The target was a CBF/NF-Y/archaeal histone domain-containing transcription factor from Glycine subgen. Soja, possibly a single domain of it.

Target sequence: MLPQEQDRFLPIVNVSHIMKKVMPANAKILKYFINFITGEASNKCQREKRKTINGDDLLWVMTTLGFEDYVEPLKGYL

Starting antibody Fv, numbered sequentially along each chain: VH: QVQLQESGPGLVEPSGTLSLTCAVSGGSITLFILWTWVRQTPGTGLEWIGEIFNEEPIDYNPSLKSRVTISVDKSKNQFSLKLSSVIAADTAAYYCARLDLKSKFKAYWGQGTLVTVSS VL: DIQMTQSPSSLSASVGDRVSITCRASQNIDDNLNWYQQKPGKAPKLLINAANTLQSGVPSRVSGSGSGTDFTLTISSLQSEDFATYYCQQVYSDSFTFGQGTKVEIK

All structures and effects on binding described here were computed, and none was tested by experiment.

## Candidate 1

VH K102T/VL V91M left the modelled likelihood of binding about the same, so the starting design remained the running best. In CDR-H3, VH K102 had hydrogen-bonded to the backbone of target L65 and rested on target F67. The shorter threonine kept only the F67 contact. VL 91, in CDR-L3, merely grazed target P24 as either valine or methionine.

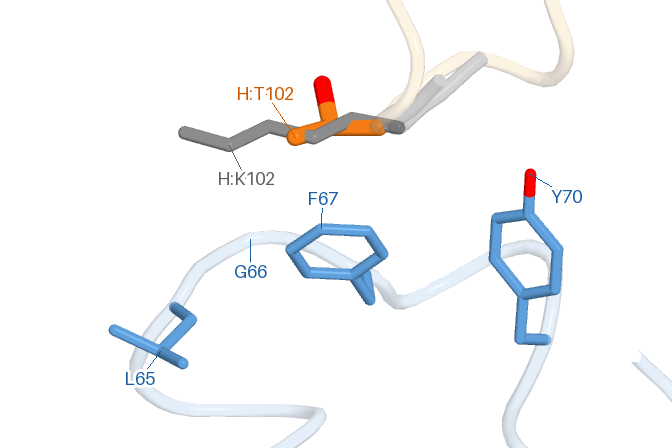
VH K102T near target L65, G66, F67 and Y70, with the old side chain gray, the new one orange and target residues blue. The close-ups each come from a single predicted structure, whose polar contacts are dashed; the discussion ignores those that don't recur across predictions.

## Candidate 2

VH I58Q made no appreciable difference to predicted binding and was dropped. This CDR-H2 residue stopped touching target I29 but kept its packing and backbone hydrogen bond with target K28. A backbone bond requires no particular side chain, which may explain why polar glutamine was tolerated.

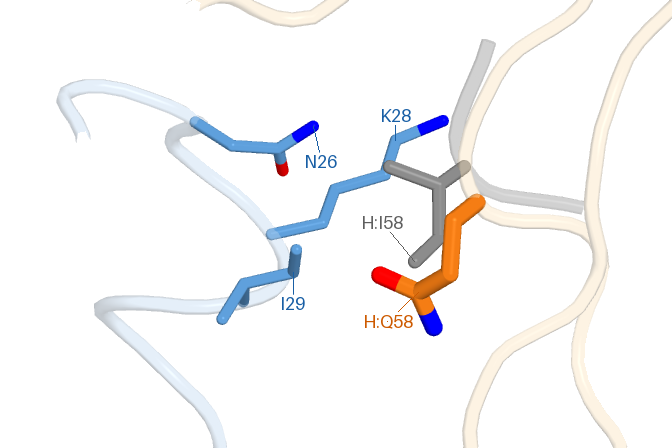
VH I58Q with target N26, K28 and I29.

## Candidate 3

VH L31Y/F53E was far less likely to bind, by the model, and was discarded. VH L31 in CDR-H1 had lain against target F36, and VH F53 in CDR-H2 against target I29 and Y32. The candidate could not be docked with confidence, so its contacts were unknown. Putting a charge against a hydrophobic surface was a plausible cause, although the mutations were not separated.

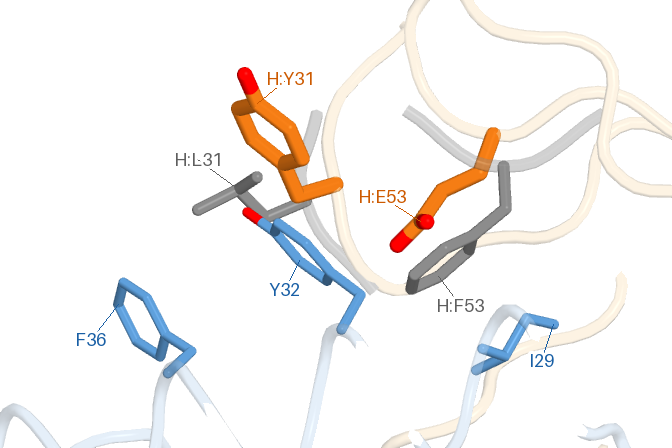
VH L31Y/F53E with target I29, Y32 and F36.

## Candidate 4

The model rated VH W35L/VL F96Y more likely to bind, and it became the running best. VH 35 in CDR-H1 had no consistent target contact before or after. VL F96 in CDR-L3 had none either, but tyrosine, with its added hydroxyl, hydrogen-bonded to target N26 and K28 and packed against K28. The pose shifted, and VH E51 and D59 formed salt bridges to that lysine. Better pairing with this polar patch may have helped, though neither mutation could be credited alone.

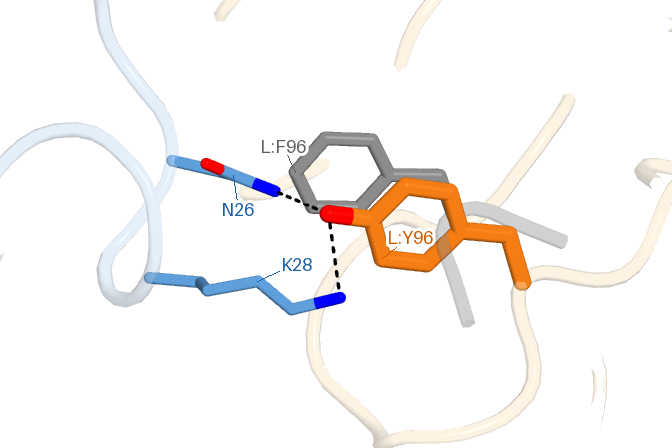
VL F96Y with target N26 and K28, the old binder superimposed on the new pose.

## Candidate 5

With VH D59A/VL A50Q, the predicted chance of binding held steady, and the running best stood. Alanine at VH 59 in CDR-H2 still touched target K28 but could not form the salt bridge. Glutamine at VL 50 in CDR-L2 kept the contact with target P24 and also reached A25. Either both changes mattered little or they offset each other.

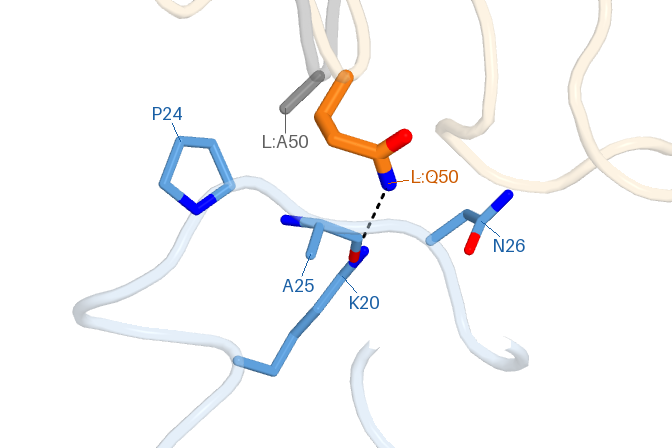
VL A50Q with target K20, P24, A25 and N26.

## Candidate 6

VH F105Y/VL Y96R lowered the modelled likelihood of binding and was set aside. In CDR-H3, VH 105 traded packing on target P24 and A25 for a hydrogen bond to the P24 backbone. VL R96 only brushed target N26 and I29, losing the tyrosine's hydrogen bonds. The pose moved and the VH E51 salt bridge disappeared. Arginine may have been a poor neighbor for the positively charged target K28, but either mutation could have contributed.

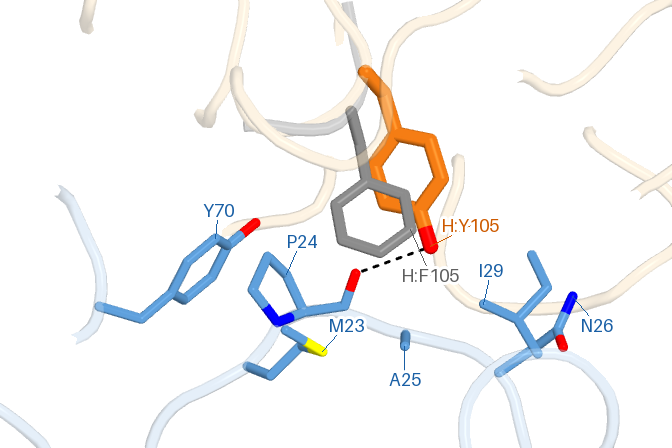
VH F105Y with target M23, P24, A25, N26, I29 and Y70.

## Candidate 7

VH F53Q made binding far less likely in the model and was not kept. Glutamine still met target Y32 but lost the phenylalanine's contact with target I29. VH I58 also left target Y32, and VH E51 lost its salt bridge. This lone mutation tied the drop to VH 53, suggesting that a polar amide could not replace a ring against these hydrophobic helix residues.

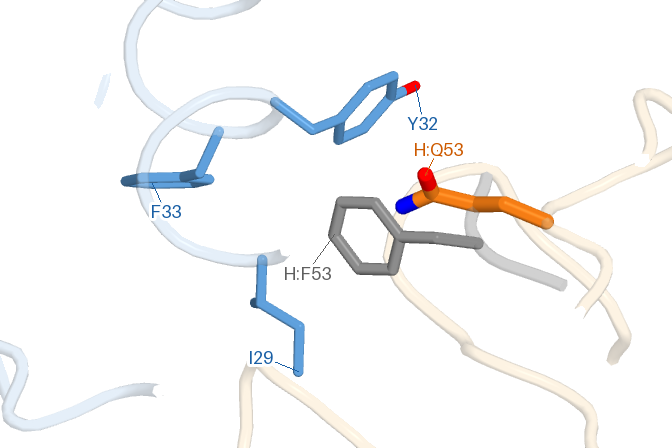
VH F53Q with target I29, Y32 and F33.

## Candidate 8

VH I58E/L101I was about as likely to bind as the running best, by the model, and did not replace it. VH E58 gave up the isoleucine's contacts with target K28 and Y32, while VH E56 moved against that tyrosine. In CDR-H3, VH 101 switched from target F67 to M23 and retained its backbone hydrogen bond to target Y70. Isoleucine apparently supplied comparable hydrophobic packing.

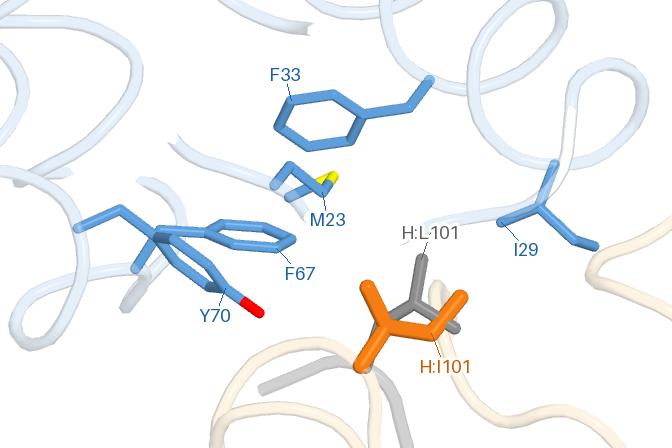
VH L101I with target M23, I29, F33, F67 and Y70.

## Candidate 9

For VH L101N/F105W, the model found binding less likely, and the pair was dropped. VH N101 kept the leucine's contacts, reached target M19 and added a hydrogen bond to target Y70. VH W105 covered target V22, M23 and P24 instead of P24 and A25. The pose shifted, however, and VL N49 and A50 lost hold of target P24. A polar residue in hydrophobic surroundings, an oversized ring, or both may have outweighed the new contacts.

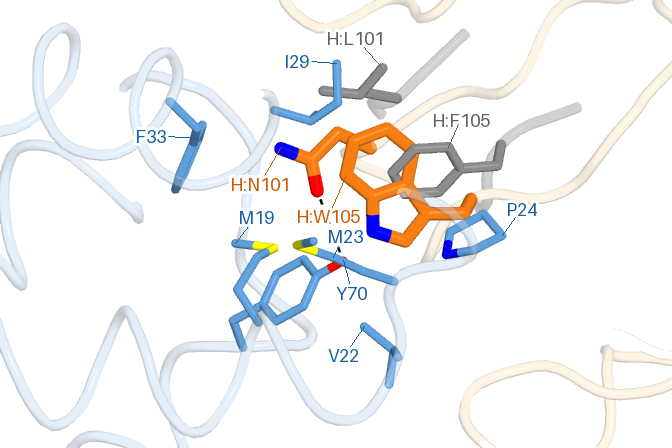
VH L101N/F105W with target M19, V22, M23, P24, I29, F33 and Y70.

## Candidate 10

VL T53S/V91A was less likely to bind according to the model, leaving the running best unchanged. Both side chains became smaller, yet VL 53 in CDR-L2 still touched target P24, and VL 91 still touched target N26. The backbone hydrogen bond from VL 91 to N26 was lost. Looser packing was a possible cause, but the contacts explained the result only partly.

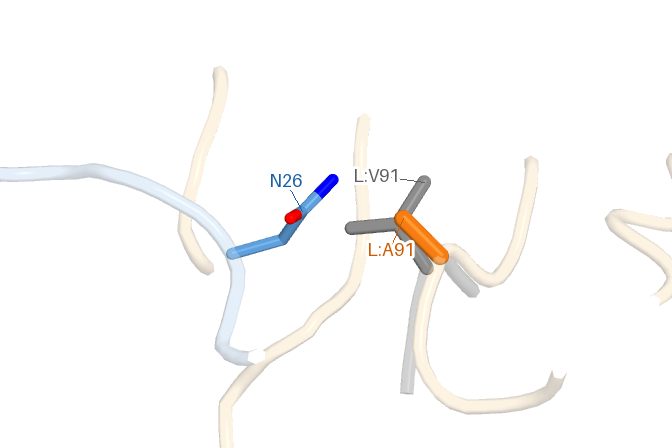
VL V91A with target N26.

## Candidate 11

VH I58T left the predicted chance of binding essentially level and was not carried forward. Threonine lacked the isoleucine's contacts with target K28 and Y32, while VH E56 gained target Y32 and VH L101 gained target M23 and F33. Together with the glutamine and glutamate variants, this suggested that VH 58 did not need to be hydrophobic.

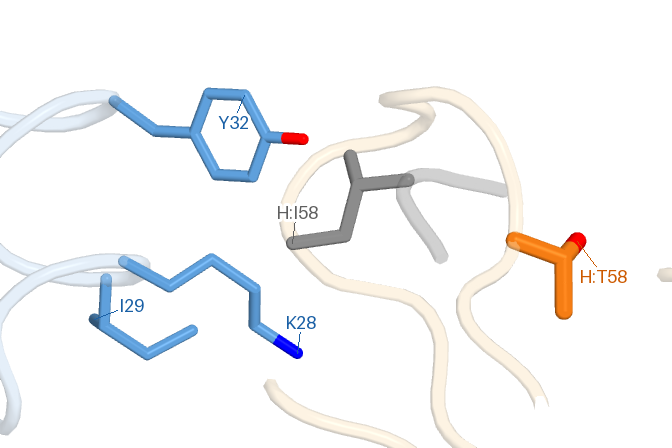
VH I58T with target K28, I29 and Y32.

## Candidate 12

VH P57K raised the modelled likelihood of binding and became the running best. The CDR-H2 proline had made no lasting contact, whereas lysine lay against target K28 and Y32. VH N54 and E56 gained hydrogen bonds to that tyrosine, although the VH E51 salt bridge and VL Y96 hydrogen bond to target K28 were lost. Lysine's long aliphatic stem probably supplied packing, and removing proline may have let the loop settle around target Y32.

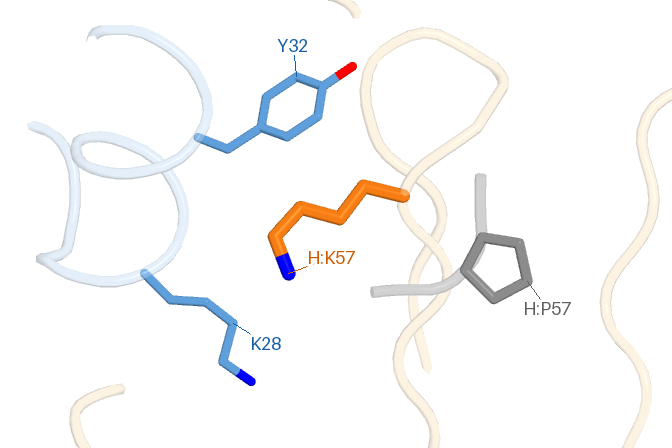
VH P57K with target K28 and Y32.

## Candidate 13

By the model, VH F53N was far less likely to bind, and it was discarded. Like glutamine, asparagine kept target Y32 but lost I29. The VH N54 hydrogen bond and VH K57 packing on target Y32 also vanished, and the return of the VH E51 salt bridge did not compensate. VH F53 seemed both to cover a hydrophobic surface and to support its loop neighbors.

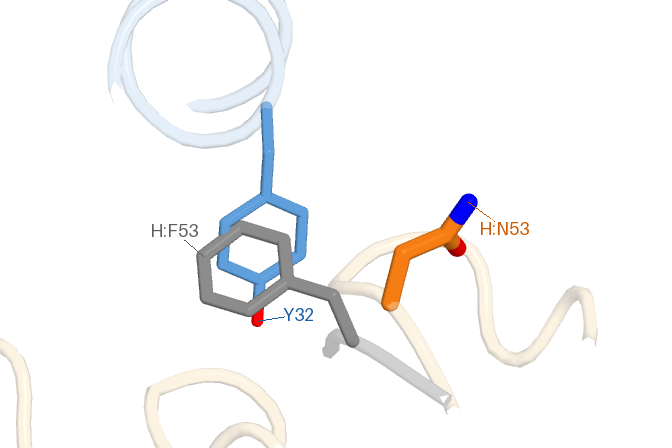
VH F53N with target Y32, the old binder superimposed on the new pose.

## Candidate 14

VH L101F/F105L scarcely changed how likely the model found binding, so the running best stayed. VH F101 kept target M23 and the backbone bond to Y70, but exchanged target F33 and F67 for A25 and I29. VH L105 only skimmed the surface, including target A25, where phenylalanine had packed. The larger residue may have made up for the smaller, with both remaining hydrophobic.

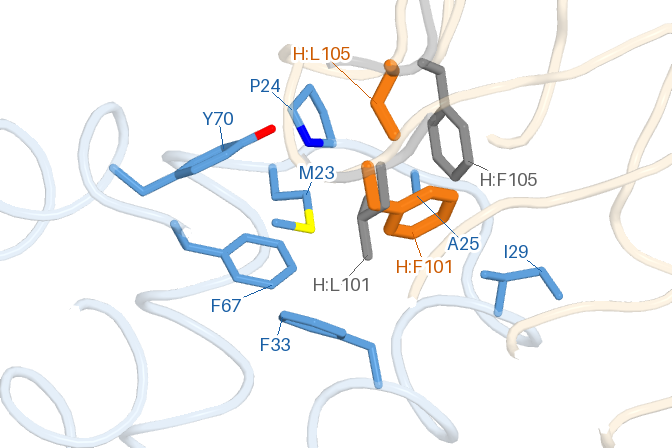
VH L101F/F105L with target M23, P24, A25, I29, F33, F67 and Y70.

## Candidate 15

VH K104R/VL N32Y was more likely to bind, by the model, and took over as the running best. In CDR-H3, VH R104 left target P24, kept the lysine's packing and backbone bond with target Y70, and added a hydrogen bond to the target D69 backbone. In CDR-L1, VL N32 had touched target N26 and bonded to the A27 backbone. Tyrosine instead spread across target A25, N26 and A27, while VL V91 and Y96 lost their hydrogen bonds to N26. Arginine's hydrogen-bond donors and tyrosine's broad face may each have helped, but neither was tried alone.

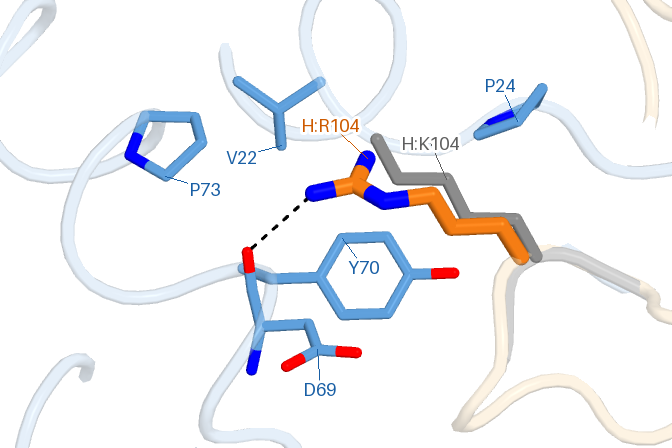
VH K104R with target V22, P24, D69, Y70 and P73.

## What the predictions favored

The overall best carried VH W35L/P57K/K104R and VL N32Y/F96Y. The model placed its interface with confidence and rated it far more likely to bind than the starting design.

Final sequences: VH: QVQLQESGPGLVEPSGTLSLTCAVSGGSITLFILLTWVRQTPGTGLEWIGEIFNEEKIDYNPSLKSRVTISVDKSKNQFSLKLSSVIAADTAAYYCARLDLKSRFKAYWGQGTLVTVSS VL: DIQMTQSPSSLSASVGDRVSITCRASQNIDDYLNWYQQKPGKAPKLLINAANTLQSGVPSRVSGSGSGTDFTLTISSLQSEDFATYYCQQVYSDSYTFGQGTKVEIK

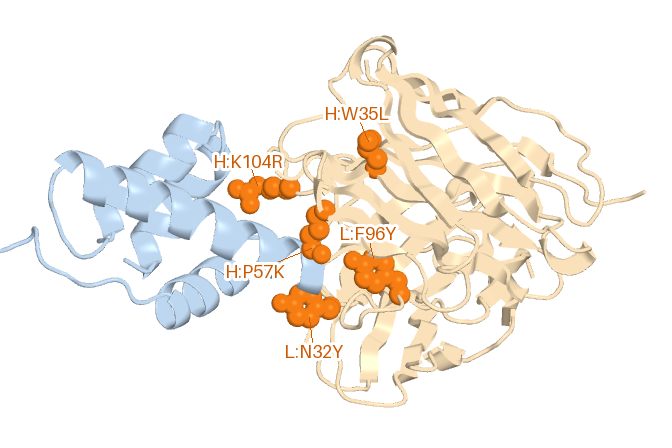
The final complex, with the target pale blue, the binder pale orange and side chains that differ from the start as orange spheres.

The predictions favored hydrophobic cover for the target's nonpolar face. The clearest requirement was VH F53 on target I29 and Y32, supported by packing from VH K57 and hydrogen bonds from VH N54 and E56. VH F32 and L101 covered target F33 and F67. Isoleucine or phenylalanine was also tolerated at VH 101, each alongside another mutation.

Along target P24 to K28, the favored design used VH F105, tyrosines at VL 32 and 96, and a VH D59 salt bridge that could be lost in a paired mutation without evident cost. Arginine at VH 104 suited target D69 and Y70, while VH 58 accepted polar and acidic side chains.

The predictions argued most strongly against polar replacements at VH 53. On weaker evidence from paired mutations, they also disfavored asparagine at VH 101, larger rings at VH 105, arginine at VL 96, and shrinking VL 53 and 91 together.